# A minibinder against 5-hydroxyisourate hydrolase

The target was 5-hydroxyisourate hydrolase, an enzyme of uric acid breakdown. The site spanned several strands and their neighbouring loops, where exposed leucines lay beside histidines and charged residues.

Target sequence: MSASGRPQPMGRLTTHVLDSAHGCPGHGIKIELYRVEGQQLELIATTLTNHDGRCDQPVLQGEDFRPGVYQLVFNAGDYYRARGVQLPEPAFLDQVVLRFGIASADDHYHVPLLISPYSYSTYRGS

Starting binder, 93 residues: SPPNELDELGLYPEEEVIKMFVLVFREYLKYIGEPSEEKVKAYEEFLKRQFKKLKKEGYSQRMIVYMILAEMDDDMYEFFKRRLIEILRERRQ

Predicted complex (target, then binder):
């Protein structure tokens, strides 16, 4: 229960990042979450992936978790540069941007992401 | 940073890894109050299909394990992580 005594939305947004180039979780990737409002982007969360390639808390939860259009931004270029990977300038995939919709405040949205310096793959997990 | 203990699952025979996941899934269903041997059997079939598919696509077993874990929601993932690590530690001794 929230501090207000009202049940909070049951849904949440989570992610899990895998580094397919090295065959490991993507540890220490900066993630930014934006809410899309017309032509404006509102930054609503910034986090880092942990040792497992997950976030210690859901990227979005509680009363802030509501239907709308969002963007997740994964700073893949910084991650690979920190690992010593030589990337072109500008990097082909410096940021991986996923724009998606949340239709229900009660659904759990889990977004796995596989990255490499030149490719990514994503889907909504079950 | 410390090594990820789950990396070790890449070193076991595929059949043993599947058995570990099936065991933990059965425990998980009990933990959430929804025991079902039908779901356990379906999960085993799912795992066999995923290993076959992803091996054909060229992924290492370590990567396949991470890809299976990455699809889990937070609660299931944390349960699996804890139990798999316990099982691995027990097998070391």
């Amino acid at each position: 229960m929230s501090a207000s005594g009202r049940p909070q939305p049951m849904g949440r947004l989570t992610t899990h990042v895998l580094d397919s180039a090295h065959g490991c979780p993507g540890h220490g990737i900066k993630i930014e979450l934006y809410r899309v409002e017309g032509q404006q982007l509102e930054l609503i969360a910034t986090t880092l992936t942990n040792h497992d390639g997950r976030c210690d808390q859901p990227v979005l939860q509680g009363e802030d978790f509501r239907p709308g259009v969002y963007q997740l931004v994964f700073n893949a270029g910084d991650y690979y540069r920190a690992r010593g990977v030589q990337l072109p300038e500008p990097a082909f995939l410096d940021q991986v941007v996923l724009r998606f919709g949340i239709a229900s405040a009660d659904d759990h949205y889990h977004v796995p992401l596989l990255i490499s310096p030149y490719s990514y793959s994503t889907y909504r997990g079950s | 940073s410390p090594p990820n203990e789950l990396d070790e699952l890449g070193l076991y025979p595929e059949e043993e890894v599947i058995k570990m996941f099936v065991l933990v899934f059965r425990e998980y269903l009990k933990y959430i109050g929804e025991p079902s041997e039908e779901k356990v059997k379906a999960y085993e079939e799912f795992l066999k299909r995923q290993f076959k598919k992803l091996k054909k696509e060229g992924y290492s077993q370590r990567m396949i394990v991470y890809m299976i874990l990455a699809e889990m929601d937070d609660d299931m993932y944390e349960f699996f992580k804890r139990r798999l690590i316990e099982i691995l530690r027990e097998r070391r001794q």

Nothing was measured at the bench: all structures and effects on binding were computed. Every replacement was in the binder, and target residues are identified as such.

Trial 1. Phenylalanine in place of Tyr59, histidine in place of both Glu71 and Lys81, and serine in place of Asp74 greatly worsened predicted binding. On helix 5, Asp74 and Lys81 had formed salt bridges with target Arg54 and Asp52, while Glu71 on helix 4 had hydrogen-bonded to target Tyr123. The variant could not be placed reliably, perhaps because both charge pairs were removed at once.

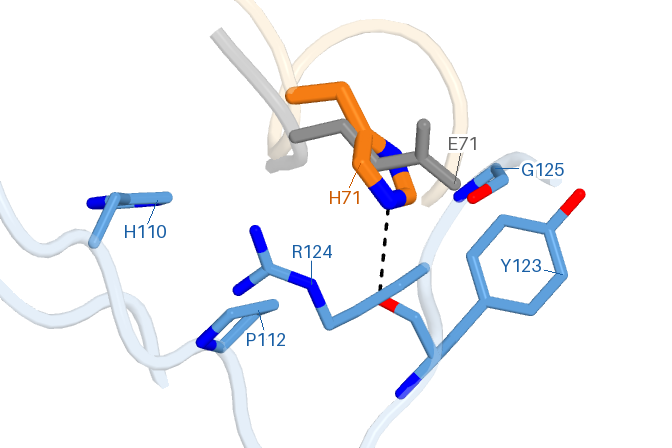
Histidine in place of Glu71 near target Tyr123, with the old side chain gray, the new one orange and target residues blue. In every panel, a dashed line is a polar contact in that particular model; the text follows the consensus of the predictions, so the two can differ.

Trial 2. Glutamine in place of Ser1, serine in place of Asn4, arginine in place of Glu44 and threonine in place of Ser60 left a weaker predicted binder. Position 4, in the opening loop, lost its faint contact with target Pro25, His51 and Asp52, and the binder's Ala70 lost a backbone hydrogen bond to target Arg54. Either loss may have mattered; positions 44 and 60 made no lasting contact.

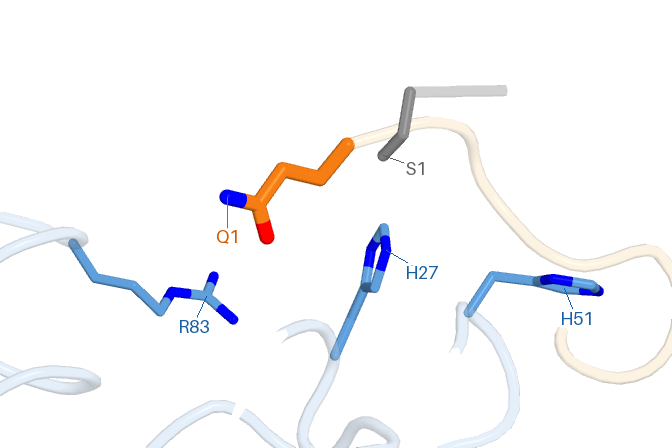
Glutamine in place of Ser1, with target His27, His51 and Arg83.

Trial 3. The variant with leucine in place of Ser1, glutamine in place of Met63, aspartate in place of Tyr77 and histidine in place of Lys81 had sharply reduced computed affinity. No dependable complex emerged. Met63 on helix 4 had rested against target Leu18, and Tyr77 and Lys81 on helix 5 had both engaged target Asp52. Aspartate probably suited that acidic neighbour poorly, especially with the lysine gone.

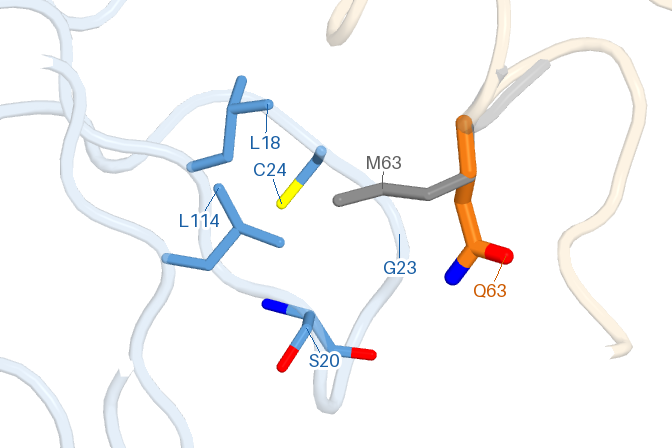
Glutamine in place of Met63, overlaid on the earlier pose, with target Leu18, Ser20 and Gly23.

Trial 4. Histidine in place of Asn4 and phenylalanine in place of Tyr77 brought a predicted gain in binding. Where asparagine had only grazed the surface, histidine lay against target Pro25 and His51 and hydrogen-bonded to target Asp52. Phenylalanine gave up tyrosine's hydrogen bond but stayed against target Asp52 and Arg54. The new loop contacts were a plausible cause, though neither replacement was tested alone. This became the current lead.

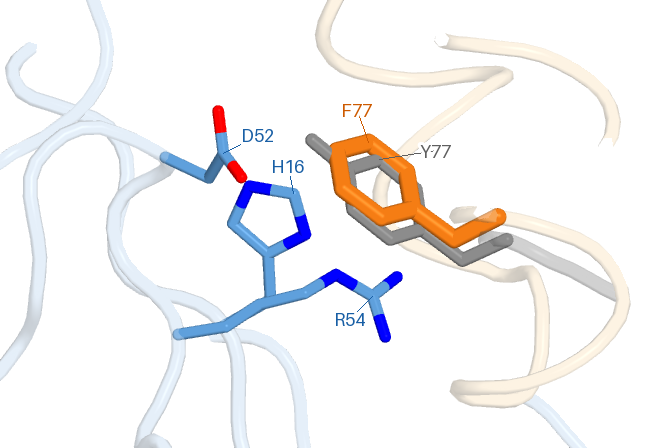
Phenylalanine in place of Tyr77, with target His16, Asp52 and Arg54.

Trial 5. With glycine in place of both Ala70 and Asp75, lysine in place of Glu78 and glutamine in place of Lys81, modelled affinity fell below the current lead's. Position 70 lost its methyl contact with target His16 and Leu18, and the salt bridge from position 81 to target Asp52 became a hydrogen bond. Glycines may also have loosened the helices. Removing Glu78's negative charge near target Asp52 did not compensate.

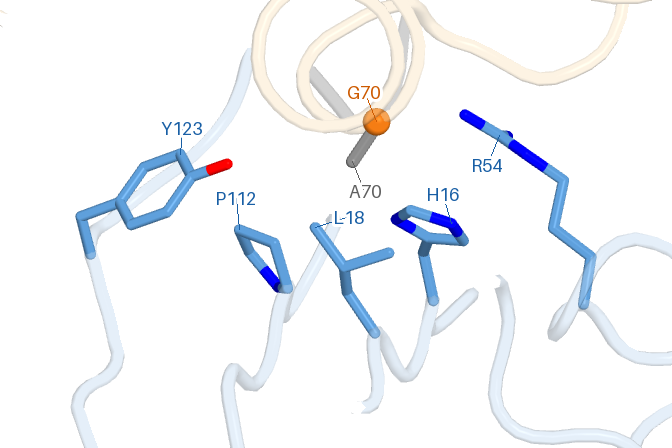
Glycine in place of Ala70, with target His16, Leu18 and Arg54.

Trial 6. Glutamate in place of Leu23, lysine in place of both Arg62 and Met76, and serine in place of Val65 yielded a tighter predicted binder. On helix 4, Arg62 had hydrogen-bonded to the backbone of target His22 and Gly23; lysine kept the Gly23 bond and settled against that residue. The other positions had no stable target contact, so the contacts did not clearly explain the gain. All four replacements were carried forward.

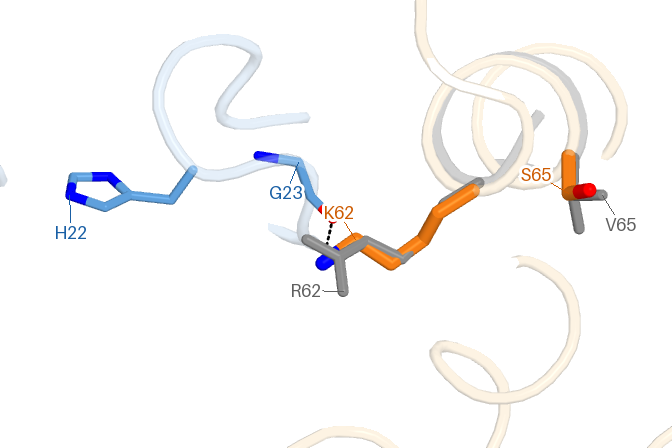
Lysine in place of Arg62 and serine in place of Val65, with target His22 and Gly23.

Trial 7. Leucine in place of Lys62, asparagine in place of Met63, methionine in place of Tyr66 and threonine in place of Met67 made predicted binding much worse. Leucine could not keep the hydrogen bond to target Gly23. Positions 63 and 67 largely withdrew from target Leu18 and Leu114, and position 66 retained only target Leu18. Shorter, polar side chains at 63 and 67 probably covered this hydrophobic patch poorly.

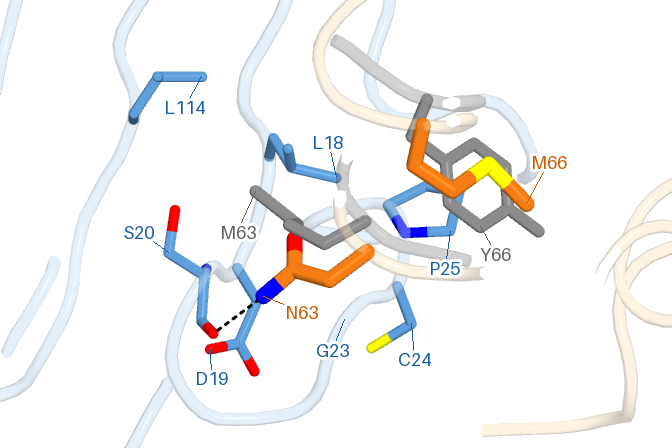
Asparagine in place of Met63 and methionine in place of Tyr66, with target Leu18, Pro25 and Leu114.

Trial 8. Tyrosine in place of both Pro2 and Phe25, serine in place of His4 and arginine in place of Phe46 left the binder weaker in prediction. The small serine kept none of histidine's contacts with target Pro25, His51 and Asp52, which supported a role for His4. Positions 25 and 46 stayed off the interface, though they could have affected the fold.

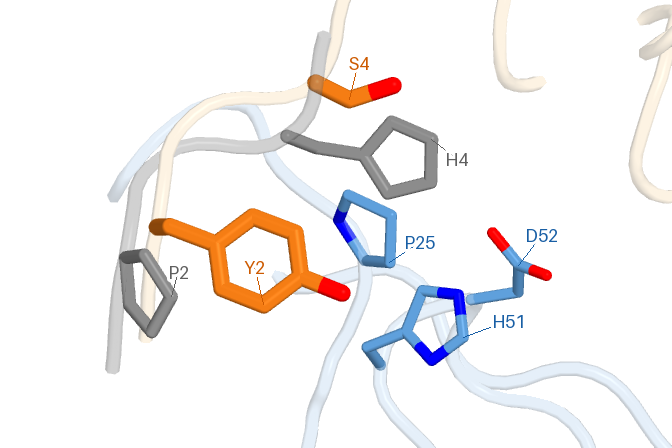
Serine in place of His4 and tyrosine in place of Pro2, with target Pro25, His51 and Asp52.

Trial 9. The variant with serine in place of His4, tyrosine in place of Met63, leucine in place of Glu71 and isoleucine in place of Phe77 had far lower computed affinity. Its position on the target was uncertain. A rigid tyrosine may not have fitted where flexible Met63 had met target Leu18 and Leu114, and isoleucine lacked the flat ring that had covered target His16, Asp52 and Arg54.

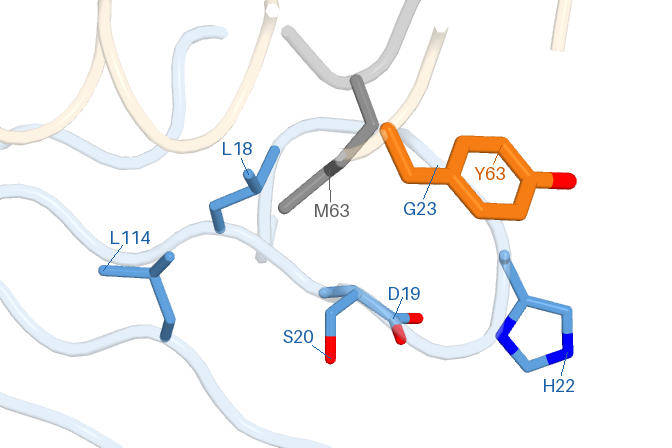
Tyrosine in place of Met63, with target Leu18, Ser20 and Leu114.

Trial 10. Leucine in place of Met67, glutamate in place of Met72, tyrosine in place of Phe77 and arginine in place of Lys81 produced a predicted loss in binding. Leucine still met target Leu18 and Leu114, and loop position 72 kept its backbone bond to target Arg54. Arginine preserved the salt bridge to target Asp52, to which tyrosine added a hydrogen bond. These contacts did not explain the loss.

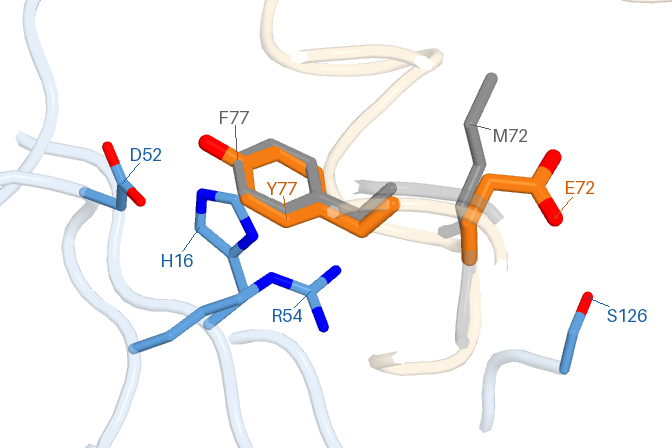
Tyrosine in place of Phe77 and glutamate in place of Met72, with target His16, Asp52 and Arg54.

Trial 11. With proline in place of Glu5, tyrosine in place of Phe25, arginine in place of Lys53 and valine in place of Glu71, modelled affinity improved over the current lead. At the end of helix 4, glutamate had touched only target Tyr123, whereas valine also met target Arg124 and Gly125. A compact nonpolar group probably fitted that loop better. The other replaced positions made no persistent contact, although the binder's Tyr59 now leaned on target Leu114. All four replacements were kept.

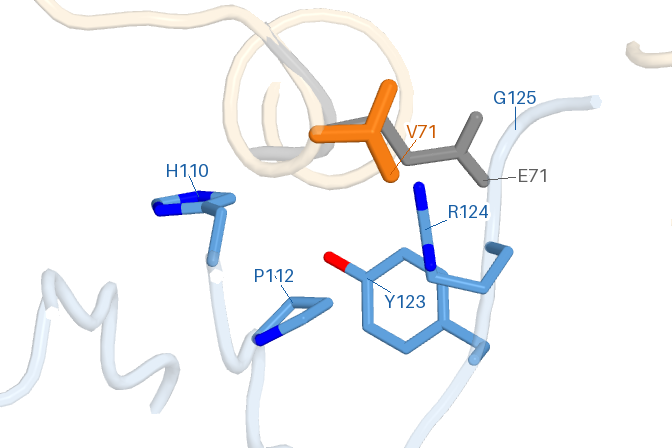
Valine in place of Glu71, with target Tyr123, Arg124 and Gly125.

Trial 12. Serine in place of Tyr59, asparagine in place of Tyr66, glutamine in place of Asp74 and isoleucine in place of Phe77 yielded a much looser predicted binder. No convincing bound arrangement was found. The replacements removed rings that had covered target Leu114, Leu18 and His16, along with the charge that had paired with target Arg12 and Arg54. The damage could not be assigned to one position.

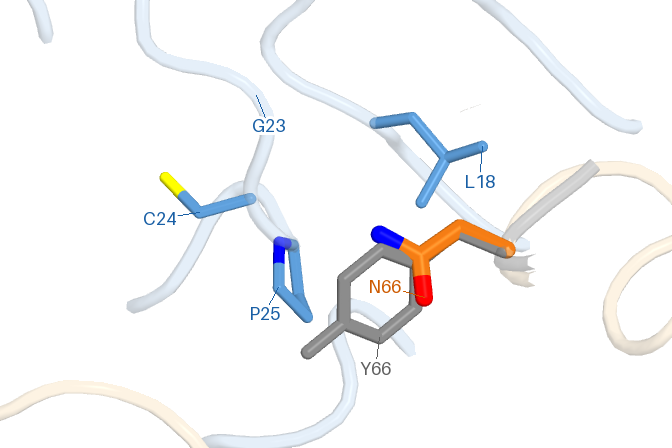
Asparagine in place of Tyr66, overlaid on the earlier pose, with target Leu18, Cys24 and Pro25.

Trial 13. Lysine in place of Glu34, glutamate in place of Gln50, tyrosine in place of Phe77 and arginine in place of Glu78 worsened predicted binding. Tyrosine gained a hydrogen bond to target Asp52 but left target His16, while Glu50 bonded to target Ser126. Elsewhere, the binder's Ala70 lost target Leu18 and its Asp74 lost target Arg12. These losses may have outweighed the new bonds and any relief of repulsion at position 78.

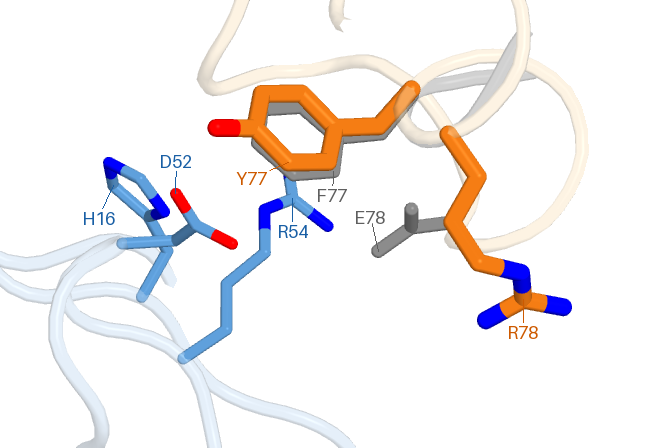
Tyrosine in place of Phe77 and arginine in place of Glu78, with target His16, Asp52 and Arg54.

Trial 14. Asparagine in place of His4, glutamate in place of both Pro5 and Val71, and arginine in place of Glu45 left a far weaker predicted binder. Asparagine kept the hydrogen bond to target Asp52 but not the packing against target Pro25 and His51. Glu71 reached only target Tyr123. Reduced packing at both positions was a likely cause, although other contacts shifted too.

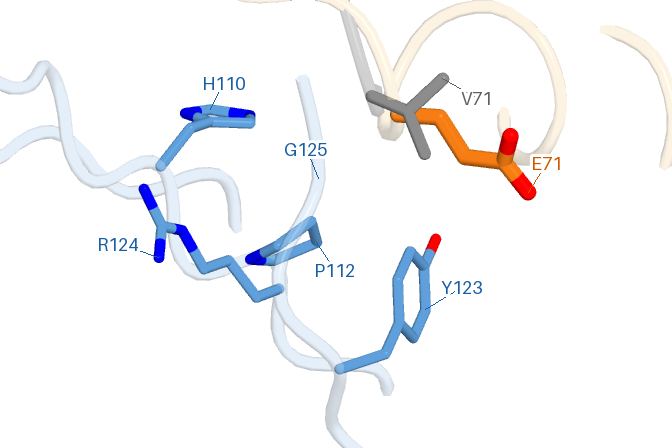
Glutamate in place of Val71, with target Tyr123, Arg124 and Gly125.

Trial 15. The variant with alanine in place of Tyr66 and isoleucine in place of Met67 had greatly reduced computed affinity. Both positions still touched target Leu18, but alanine fell short of target Cys24 and Pro25, and both Ile67 and the binder's Met63 lost target Leu114. Since both new side chains were nonpolar, reach and shape appeared to matter as well as hydrophobicity.

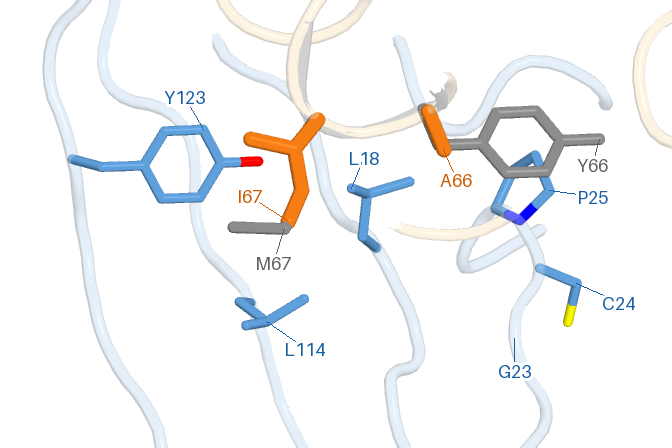
Isoleucine in place of Met67 and alanine in place of Tyr66, with target Leu18, Pro25 and Leu114.

Trial 16. With serine in place of Lys62, histidine in place of Tyr66, glutamine in place of Leu69 and arginine in place of Phe77, modelled affinity dropped far below the current lead's. The complex could not be modelled with confidence. Arginine would have brought positive charge beside target Arg54, and serine was probably too short to reach target Gly23.

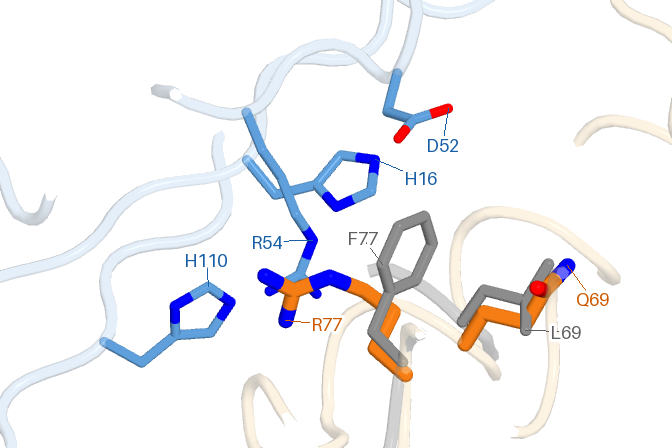
Arginine in place of Phe77 and glutamine in place of Leu69, overlaid on the earlier pose, with target His16, Asp52 and Arg54.

The best design came from trial 11 and combined the replacements of trials 4, 6 and 11. It was predicted to bind far better than the starting binder, through a confidently modelled interface.

Final sequence: SPPHPLDELGLYPEEEVIKMFVEVYREYLKYIGEPSEEKVKAYEEFLKRQFKRLKKEGYSQKMISYMILAVMDDDKFEFFKRRLIEILRERRQ

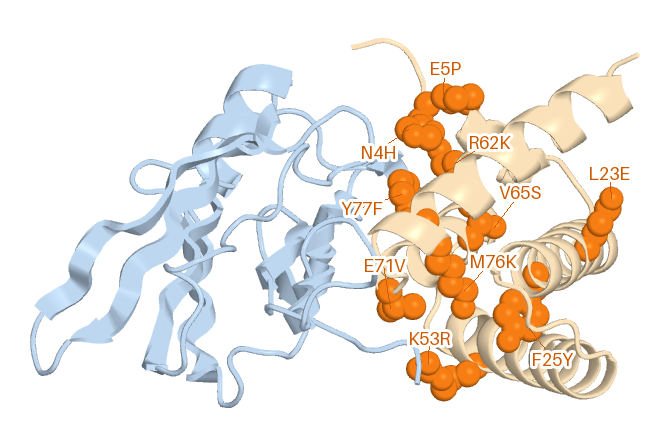
The final complex, with the target pale blue, the binder pale orange and side chains that differ from the start as orange spheres.

The predictions favored a binder whose helix 4 covered target Leu18, Pro25 and Leu114, using flexible methionines at 63 and 67, a large aromatic ring at 66 and alanine at 70. Around that core, they favored lysine at 62 against target Gly23, compact valine at 71 against the target's Tyr123 loop, and histidine at 4 beside target Pro25 and His51. The binder's backbone at 69, 70 and 72 held target Arg54. On helix 5, the preferred pattern was phenylalanine at 77, aspartate at 74 facing target Arg12 and Arg54, and lysine at 81 facing target Asp52.

The predictions disfavored shortening the core side chains or making them polar, removing the rings at 66 and 77, and breaking the salt bridges. Extra hydrogen bonds did not ensure a gain. Because every trial combined replacements, each preference for a single position remained an inference.